Designing a minibinder against an ACT domain-containing protein

The surface covered by the binder took in a short helix, a stretch of beta strand and the neighbouring loops, where hydrophobic side chains lay among charged ones. It belonged to an ACT domain-containing protein from Colwelliaceae, and the binder was an 85-residue miniprotein. All structures and changes in binding described here came from computation, not experiment.

Target sequence: MALTLKRLNESFTIHRLSKERDIPDQVFTAPIYFIAKTFNEVSIVLPENIKINSDAIETNWQALEVVGPLDFSLTGILSRIATLLANESISIFAISTFDTDYILVKKEAISAAIETLKLNDYNVIE

Starting binder: GLALPVPIDDPEKAREAYDFAIKTLKKAIKYEKDPEAKKALEKALKEAKEGRRLVDKNPDAYVEQAKKKGGSWFFLIIGIYKASQ

Folding the sequences together gives this model.
């Protein structure tokens, strides 16, 4: 029940590209990256020090990583975290990977997000 | 900007998603140095190629299979190989 989240040191950018564009090779050289495609767009999440050209950029994202082994009983945890933060009017960008989940929150809201999580029995390592 | 799974019950949209996944996974494999991460990417590439073939071979069967699974995801997350670094 008491999941731990870890605040990552990096600040992230979220880039928007048209669905027709190739992903710049520089993305794949980053130590961490996330690529998502929908029918309408491609989104790329990168550490802020990795620069690429894109149609739109949102800066100043902070990341919380869900730490520890995940199993099927923990899959509802991301949904619960999203609900908790939404109730506080905190916008998120959530990313699930094979190994763990990431929750991105704007720099201005990260302290409130961490406080909300701690009040709801989550442990957060900064 | 939330990346949510979206059901793909349209063969043309499914082809686009698989083509994107295949192209992106090939590049990710090219740059990946960690053997376990590379193995996971190669497995994902094989699965994407198999899905792409099903859509071409039998679009109606693909749609029926996608509906039974509650849709098919087409968003691709390629972040497993460096998330712990």
């Amino acid at each position: 029940m008491a999941l731990t989240l870890k605040r990552l040191n990096e600040s992230f950018t979220i880039h928007r590209l048209s669905k027709e564009r190739d992903i710049p090779d520089q993305v794949f050289t980053a130590p961490i990256y996330f690529i998502a495609k929908t029918f309408n767009e491609v989104s790329i999440v990168l550490p802020e020090n990795i620069k690429i050209n894109s149609d739109a950029i949102e800066t100043n994202w902070q990341a919380l990583e869900v730490v520890g082994p995940l199993d099927f009983s923990l899959t509802g945890i991301l949904s619960r975290i999203a609900t908790l933060l939404a109730n506080e009017s905190i916008s998120i960008f959530a990313i699930s990977t094979f190994d763990t989940d990431y929750i991105l929150v704007k720099k201005e809201a990260i302290s409130a997000a961490i406080e909300t999580l701690k009040l709801n029995d989550y442990n957060v390592i900064e | 900007g939330l990346a949510l799974p979206v059901p793909i019950d349209d063969p043309e949209k499914a082809r686009e998603a698989y083509d994107f996944a295949i192209k992106t996974l090939k590049k990710a494999i090219k740059y990946e140095k960690d053997p376990e991460a590379k193995k996971a990417l190669e497995k994902a590439l094989k699965e994407a190629k198999e899905g792409r073939r099903l859509v071409d071979k039998n679009p109606d069967a693909y749609v029926e299979q996608a509906k039974k699974k509650g849709g098919s995801w087409f968003f691709l997350i390629i972040g497993i190989y460096k998330a712990s670094q």

Each candidate was made from the working design, meaning the best one up to that point, and was compared with it.

1. The first candidate combined F20I and A28M in the binder's first helix. Phe20 had packed against the target's Ile23, Ile35, Lys37 and Val42, and Ala28 against its Phe28. All told, the variant was predicted to bind much more weakly, and it was set aside. No reliable binding arrangement emerged. Isoleucine may have underfilled the hydrophobic patch, or methionine may have crowded a spot suited to alanine.

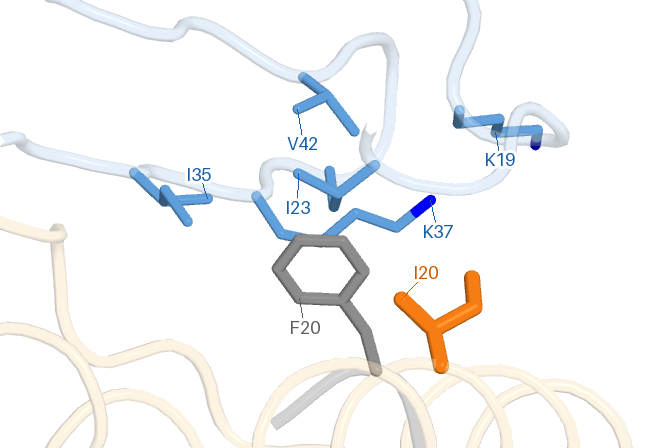
F20I beside target Lys19, Ile23, Ile35, Lys37 and Val42, with the old side chain gray, the new one orange and the target's residues blue. These views use one predicted model apiece and draw its polar contacts as dashes; the description keeps to bonds found in a majority of the models.

2. Next came L2A and F20W. The binder's Leu2 had made no lasting contact, while Phe20 occupied the patch around target Ile35. The model said the pair strengthened the interface, and this became the working design. Ala2 grazed target Phe98, and Trp20 lay against Ile35, Lys37 and Val42. The larger ring plausibly covered more nonpolar surface, although neither replacement was tested alone.

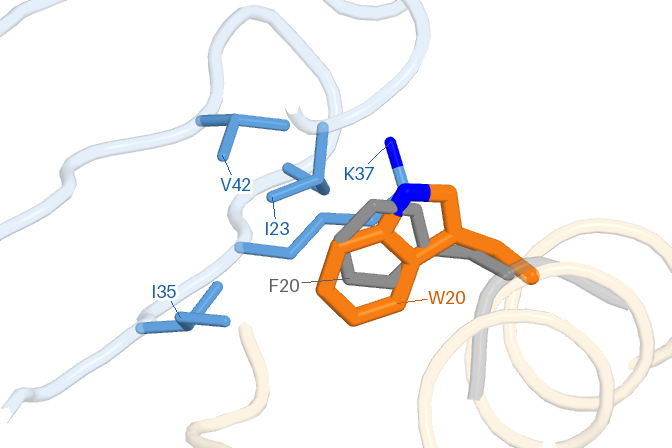
F20W with target Ile23, Ile35, Lys37 and Val42.

3. F75Q and I77K altered a binder loop, where Phe75 had brushed the target's Lys37 and Thr38, and Ile77 its Ile35 and Ala36. My guess, from the prediction, was that binding stayed about the same, so the working design stood. Gln75 rested on target Thr38 and Lys77 on Phe34. Apparently the two lightly engaged hydrophobic residues could give way to polar ones at little net cost.

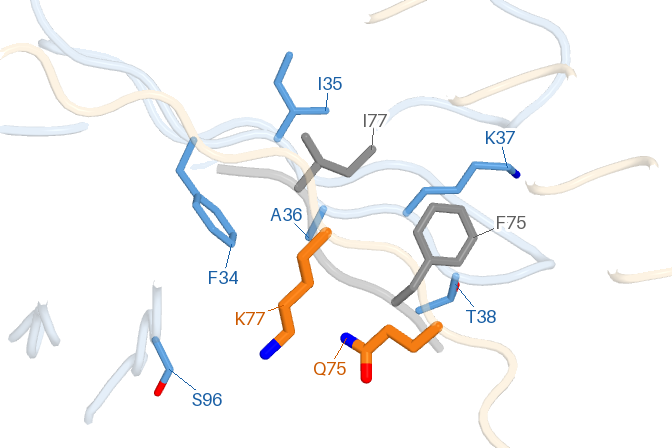
I77K and F75Q with target Phe34 through Thr38 and Ser96.

4. W73K and F75D put charges into the same loop. The binder's Trp73 had only skimmed target Thr38 and Phe39, and Phe75 had skimmed Lys37 and Thr38. With these replacements, the binder held the target more firmly in the model, and both were kept. Lys73 found no stable partner and Asp75 touched only lightly, but the binder shifted position. Its Ile77 now formed a backbone hydrogen bond with target Lys37 and packed on Lys37 and Thr38. Shedding two bulky rings may have let the backbone settle closer.

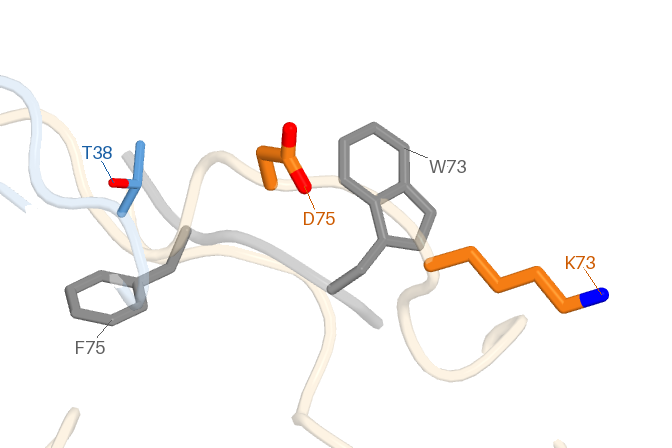
F75D and W73K near target Thr38, with the old binder superimposed on the new pose.

5. This candidate carried L76F, I77K, G79V and I80V. The binder's Leu76 had packed on target Ala36, and Ile77 on Lys37, Thr38 and Phe39, with a backbone bond to Lys37. Gly79 had grazed target Ile35, to which Ile80 was bonded through the backbone. All told, the variant was predicted to bind more strongly, and it became the working design. Phe76 packed on target Thr38 and Phe39, and Val80 kept the bond to Ile35. Lys77 lost its backbone bond and, like Val79, touched only lightly, while binder Ile8 and Ser84 lost packing contacts. The new aromatic contact and valine's preference for strands could both have helped.

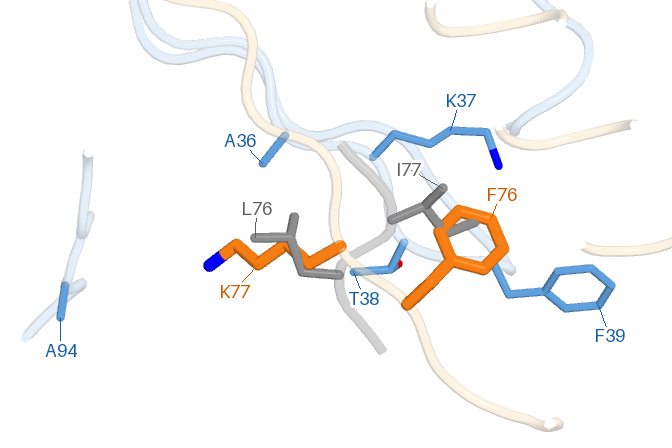
I77K and L76F with target Ala36, Lys37, Thr38, Phe39 and Ala94.

6. E16H and V80W followed. The binder's Glu16 had formed salt bridges with target Lys19 and Lys37 and packed on Phe39, while Val80 had paired with the backbone of Ile35. The model said the interface was greatly weakened, and the candidate was dropped. It gave no trustworthy complex. Tryptophan may have been too large for the paired strand, though the lost negative charge could also have contributed.

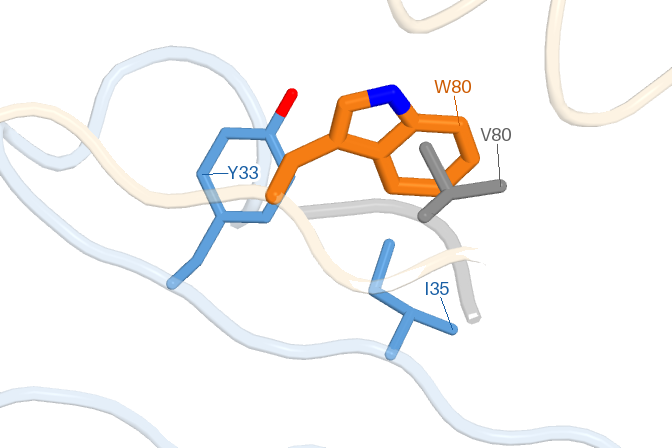
V80W near target Tyr33 and Ile35, with the variant superimposed on the earlier pose.

7. F74Y added a hydroxyl to a binder loop residue that, by this stage, had no consistent contact with the target. My guess, following the model, was that binding was essentially unchanged, and Phe74 stayed. Tyr74 found no partner either, so the hydroxyl presumably had nothing to bond with.

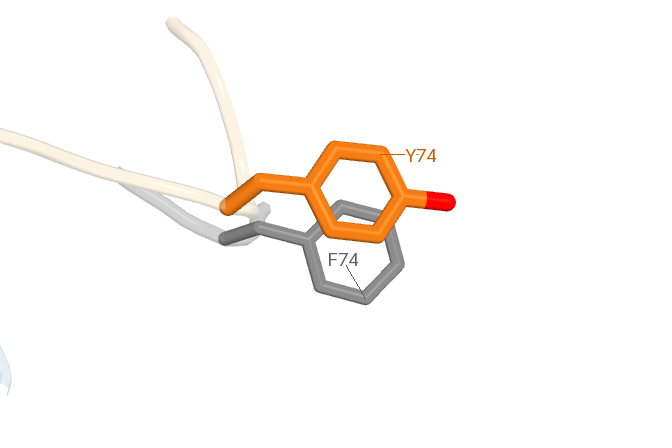
F74Y, with no target residue close enough to be drawn.

8. Y81Q and S84D lay near the binder's C terminus. Tyr81 had packed on target Phe34 and Thr97 and hydrogen-bonded to Asp99, while Ser84 had grazed Ile32 and Glu65. With this pair, the binder was predicted to hold the target less firmly, and neither was kept. Gln81 turned to target Ile32 and a hydrogen bond with Tyr102, and Asp84 made no lasting contact. Glutamine probably could not replace the ring's packing, and aspartate may have been repelled by target Glu65.

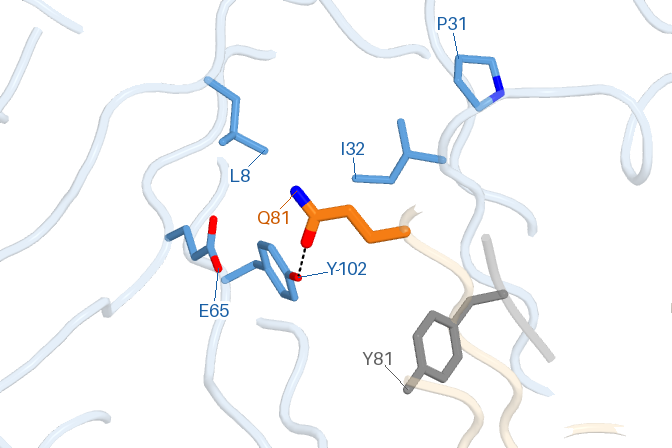
Y81Q with target Leu8, Pro31, Ile32, Glu65 and Tyr102, the old binder superimposed on the new pose.

9. K13M and K27I removed two charges from the binder's first helix. Lys13 had packed on target Phe39. Lys27 had packed on target Phe28, formed a salt bridge with Asp25 and hydrogen-bonded to the backbone of Ile23. All told, the variant was expected to bind more weakly, and it was discarded. Met13 and Ile27 retained the packing, but isoleucine could make neither polar bond, a likely source of the loss. The binder also lost Glu16's salt bridges and Trp20's contact with target Val42.

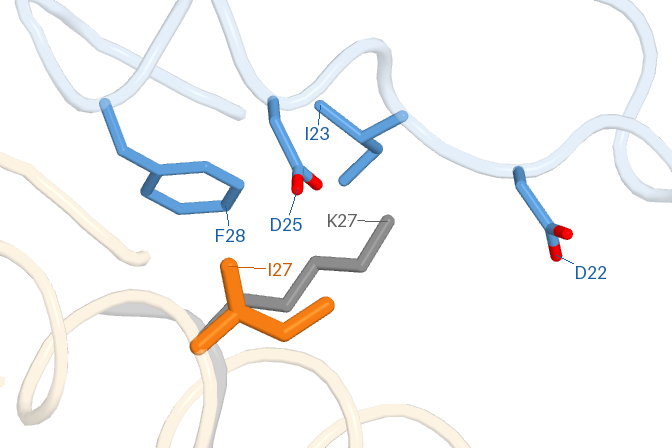
K27I with target Asp22, Ile23, Asp25 and Phe28.

10. K82F was tested alone. The binder's Lys82 had packed on target Pro31 and Tyr33 and bonded to the backbone of Tyr33. The model said the replacement weakened the interface, so lysine stayed. Phe82 kept all those contacts, which left no local explanation. Farther away, binder Ile8 and Lys77 gained packing, while Glu16 lost its salt bridges and Trp20 lost target Val42, hinting at a small change in how the binder sat.

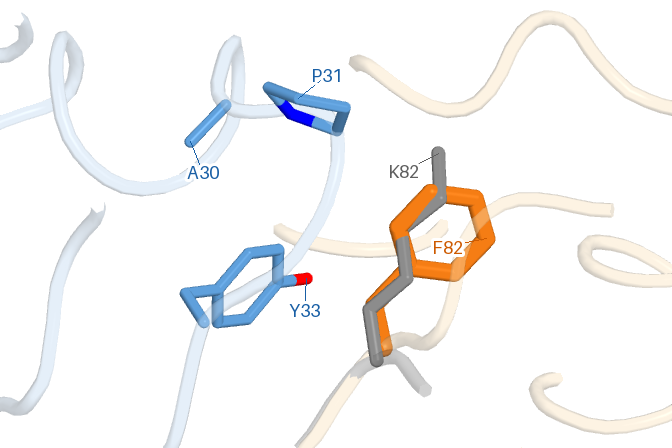
K82F with target Ala30, Pro31 and Tyr33.

11. K13E reversed the charge of a binder residue that had packed on target Phe39. My guess, based on the computation, was that it strengthened binding, and it entered the working design. Glu13 still packed on Phe39, and binder Phe74 now did too, although Glu16 lost its salt bridge to target Lys37. With the target's Lys19 and Lys37 nearby, a negative charge probably suited this spot better, even without a salt bridge of its own.

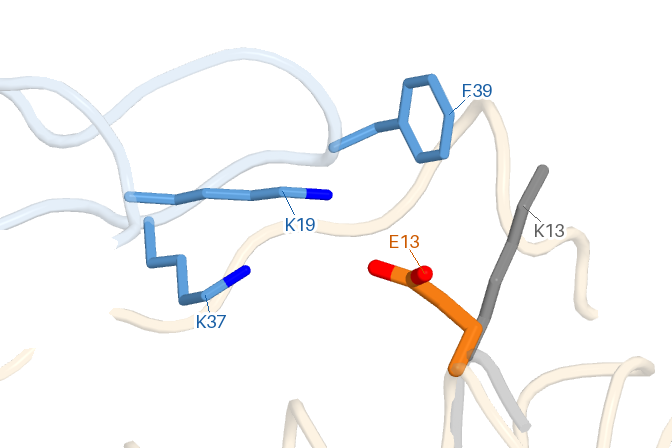
K13E with target Lys19, Lys37 and Phe39.

12. E13F, E16S, Y31N and K73W came together. The binder's Glu13 had packed on target Phe39, Lys73 had grazed it, and Glu16 had paired with Lys19. Tyr31 had lain across target Asp25, Phe28 and Thr29, hydrogen-bonding to Asp25. With these replacements, the modelled binder held the target far less firmly, and all were rejected. Phe13 still met Phe39, but Asn31 kept only Phe28, and Ser16 and Trp73 had no steady partners. The binder shifted, Trp20 lost target Ile23 and Val42, and Phe74 lost Phe39. Removing the tyrosine and both negative charges plausibly loosened the helix's grip.

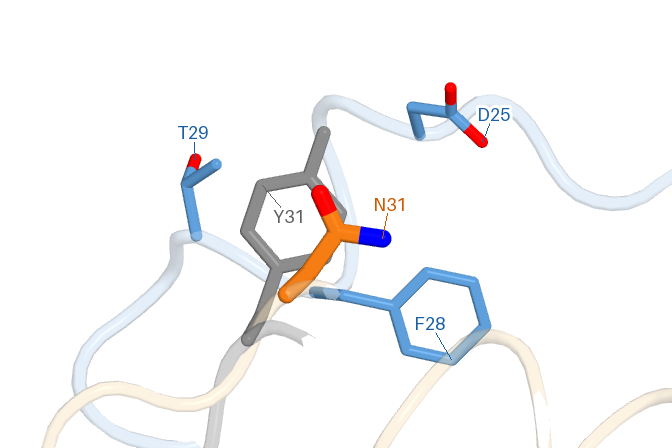
Y31N with target Asp25, Phe28 and Thr29.

13. E13W changed only the binder's Glu13, which had rested on target Phe39. All told, the variant was predicted to bind more weakly, and glutamate was retained. Trp13 packed on Phe39, as did binder Lys73, but binder Ile78 lost its packing on target Lys37. Every residue tried at position 13 reached Phe39, so charge probably mattered more there than ring surface.

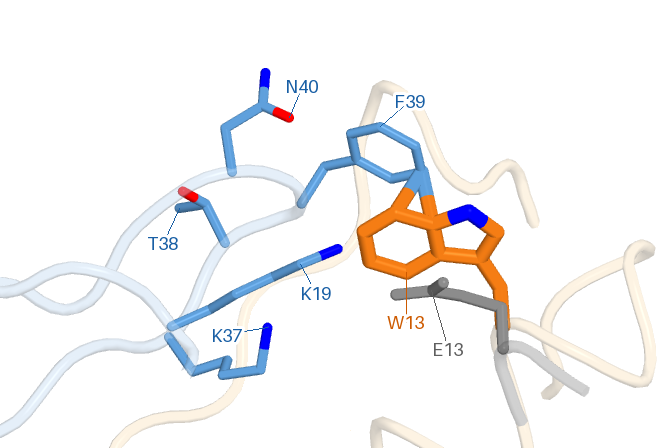
E13W with target Lys19, Lys37, Thr38, Phe39 and Asn40.

14. A2Q lengthened a binder side chain that had just brushed target Phe98. The model said it weakened the interface, and alanine stayed. Gln2 brushed Phe98 much as before, while binder Phe74 and Ile78 lost their packing on target Phe39 and Lys37. The contacts did not reveal how the change reached those residues.

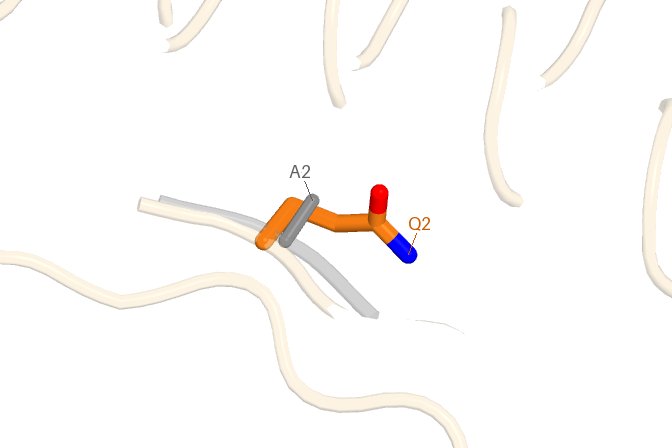
A2Q, with no target residue near enough to be drawn.

15. V79S and K82V altered the binder's second strand. Val79 had lightly touched target Ile35, Ala36 and Ser96, while Lys82 had packed on Pro31 and Tyr33. My guess, given the prediction, was that binding weakened sharply, and the pair was dropped. Ser79 packed on Ala36, and Val82 kept its packing and backbone bond with Tyr33 but lost Pro31. Binder Phe74 and Ile78 also lost packing. Serine may have made the strand less stable, and valine seemed too short to reach the proline.

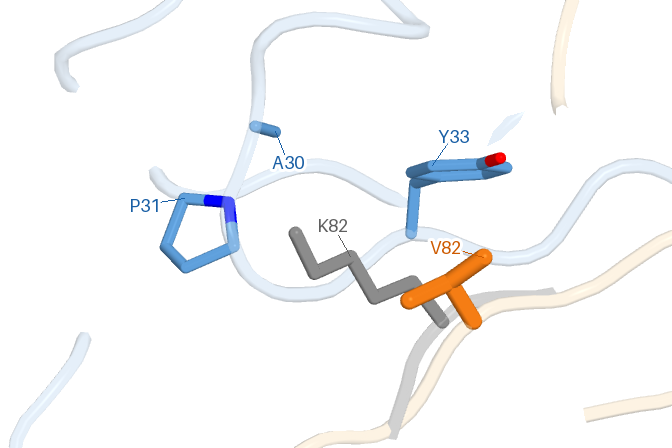
K82V with target Ala30, Pro31 and Tyr33.

16. E16Q neutralized the binder's Glu16, which had formed a salt bridge with target Lys19. With it, the binder was predicted to hold the target about as firmly, and the working design stood. Gln16 had no lasting contact, while binder Lys82 gained one with target Ile32. The salt bridge apparently contributed little, as is common for ion pairs exposed to water.

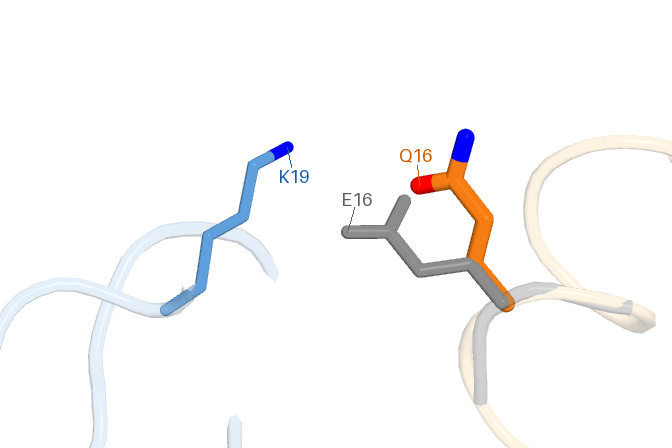
E16Q with target Lys19.

17. This candidate combined A2Y, E16T, K73V and K82Y. The binder's Ala2 and Lys73 had grazed target Phe98 and Phe39, respectively, Glu16 had paired with Lys19, and Lys82 had engaged Pro31 and Tyr33. All told, the variant was expected to bind far more weakly, and it was set aside. The model could not place it with confidence. A larger residue at position 2 and a ring at 82 had each been unfavorable alone, making those replacements plausible suspects.

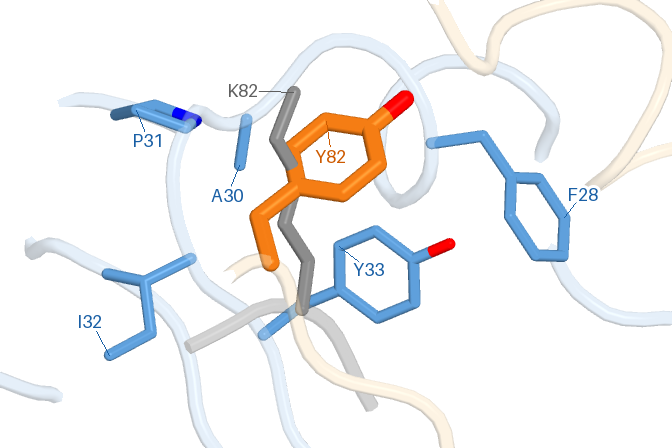
K82Y with target Phe28 and Ala30 through Tyr33.

18. W20M, K23H, V79S and V80I spanned the binder's helix and strand. Trp20 had covered target Ile23, Ile35, Lys37 and Val42, and Lys23 had formed a salt bridge with Asp22. Val79 had grazed Ile35, Ala36 and Ser96, and Val80 had bonded to the backbone of Ile35. The model said the interface was severely weakened, and nothing was carried forward. No dependable complex emerged. As in the first candidate, losing the ring at position 20 may have mattered, but the other replacements clouded that reading.

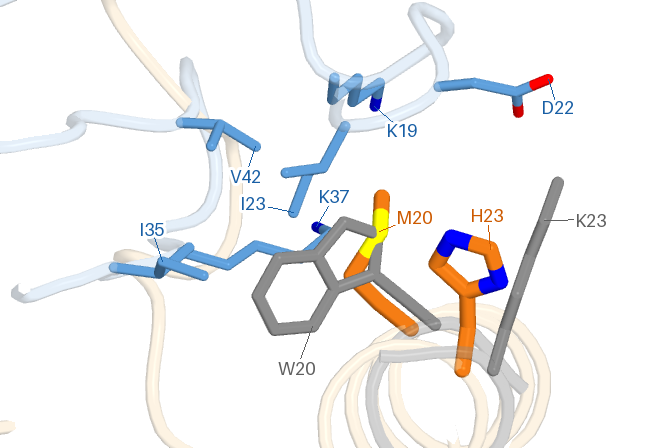
W20M and K23H with target Lys19, Asp22, Ile23, Ile35, Lys37 and Val42, the variant superimposed on the earlier pose.

19. E32N, K73A, F76L and V79P were made together. The binder's Glu32 had lacked a steady partner, Lys73 had grazed target Phe39, Phe76 had packed on Thr38 and Phe39, and Val79 had skimmed Ile35, Ala36 and Ser96. My guess, from the model, was that binding became much weaker, and the candidate was rejected. Its position on the target was left uncertain. Proline lacks a backbone amide hydrogen and may have disrupted the strand, while leucine gave up a ring beside target Phe39.

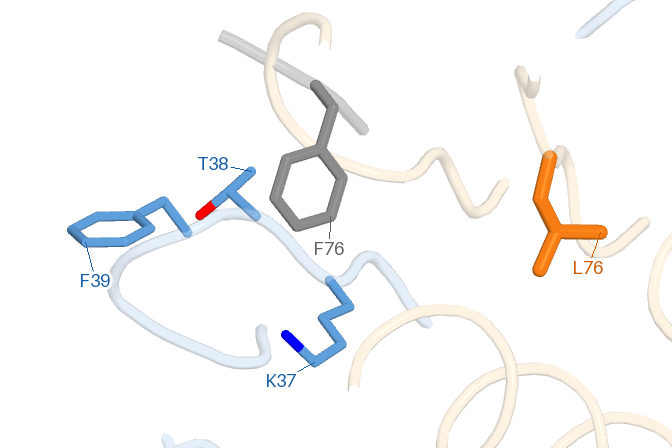
F76L near target Lys37, Thr38 and Phe39, with the variant superimposed on the earlier pose.

The best design overall was candidate 11, which carried L2A, K13E, F20W, W73K, F75D, L76F, I77K, G79V and I80V. It was predicted to bind far better than the starting binder, with a confidently modelled interface.

Final binder: GAALPVPIDDPEEAREAYDWAIKTLKKAIKYEKDPEAKKALEKALKEAKEGRRLVDKNPDAYVEQAKKKGGSKFDFKIVVYKASQ

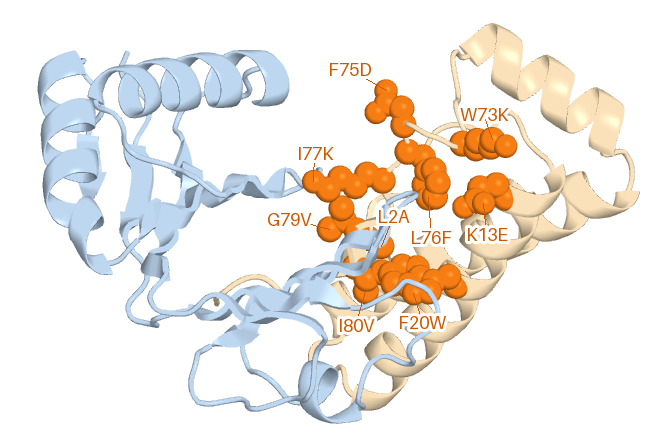
The whole final complex, with the target pale blue, the binder pale orange and the side chains that differ from the start as orange spheres.

The predictions favored a binder that gripped this target with both a helix and a strand. On the helix, they favored a large aromatic residue at position 20, over target Ile23, Ile35, Lys37 and Val42. Binder Thr24, Lys27, Ala28 and Tyr31 gathered around target Phe28, with the lysine and tyrosine also bonding to Asp25, and Lys23 paired with target Asp22. Glutamate was preferred at position 13, near the target's lysines, whereas the charge at 16 appeared dispensable.

On the strand, the favored design bonded the backbones of binder Ile78, Val80 and Lys82 to target Lys37, Ile35 and Tyr33. It kept valine at 79, tyrosine at 81 against target Phe34, Thr97 and Asp99, and a long lysine at 82. In the preceding loop, it placed Phe74 and Phe76 against target Phe39, with charged residues at 73, 75 and 77.

Single replacements argued against tryptophan at binder position 13, glutamine at 2 and phenylalanine at 82. With less certainty, because they came in combinations, the predictions also disfavored nonaromatic residues at 20, serine or proline at 79, tryptophan at 80, and the loss of Lys27, Tyr31 or Tyr81.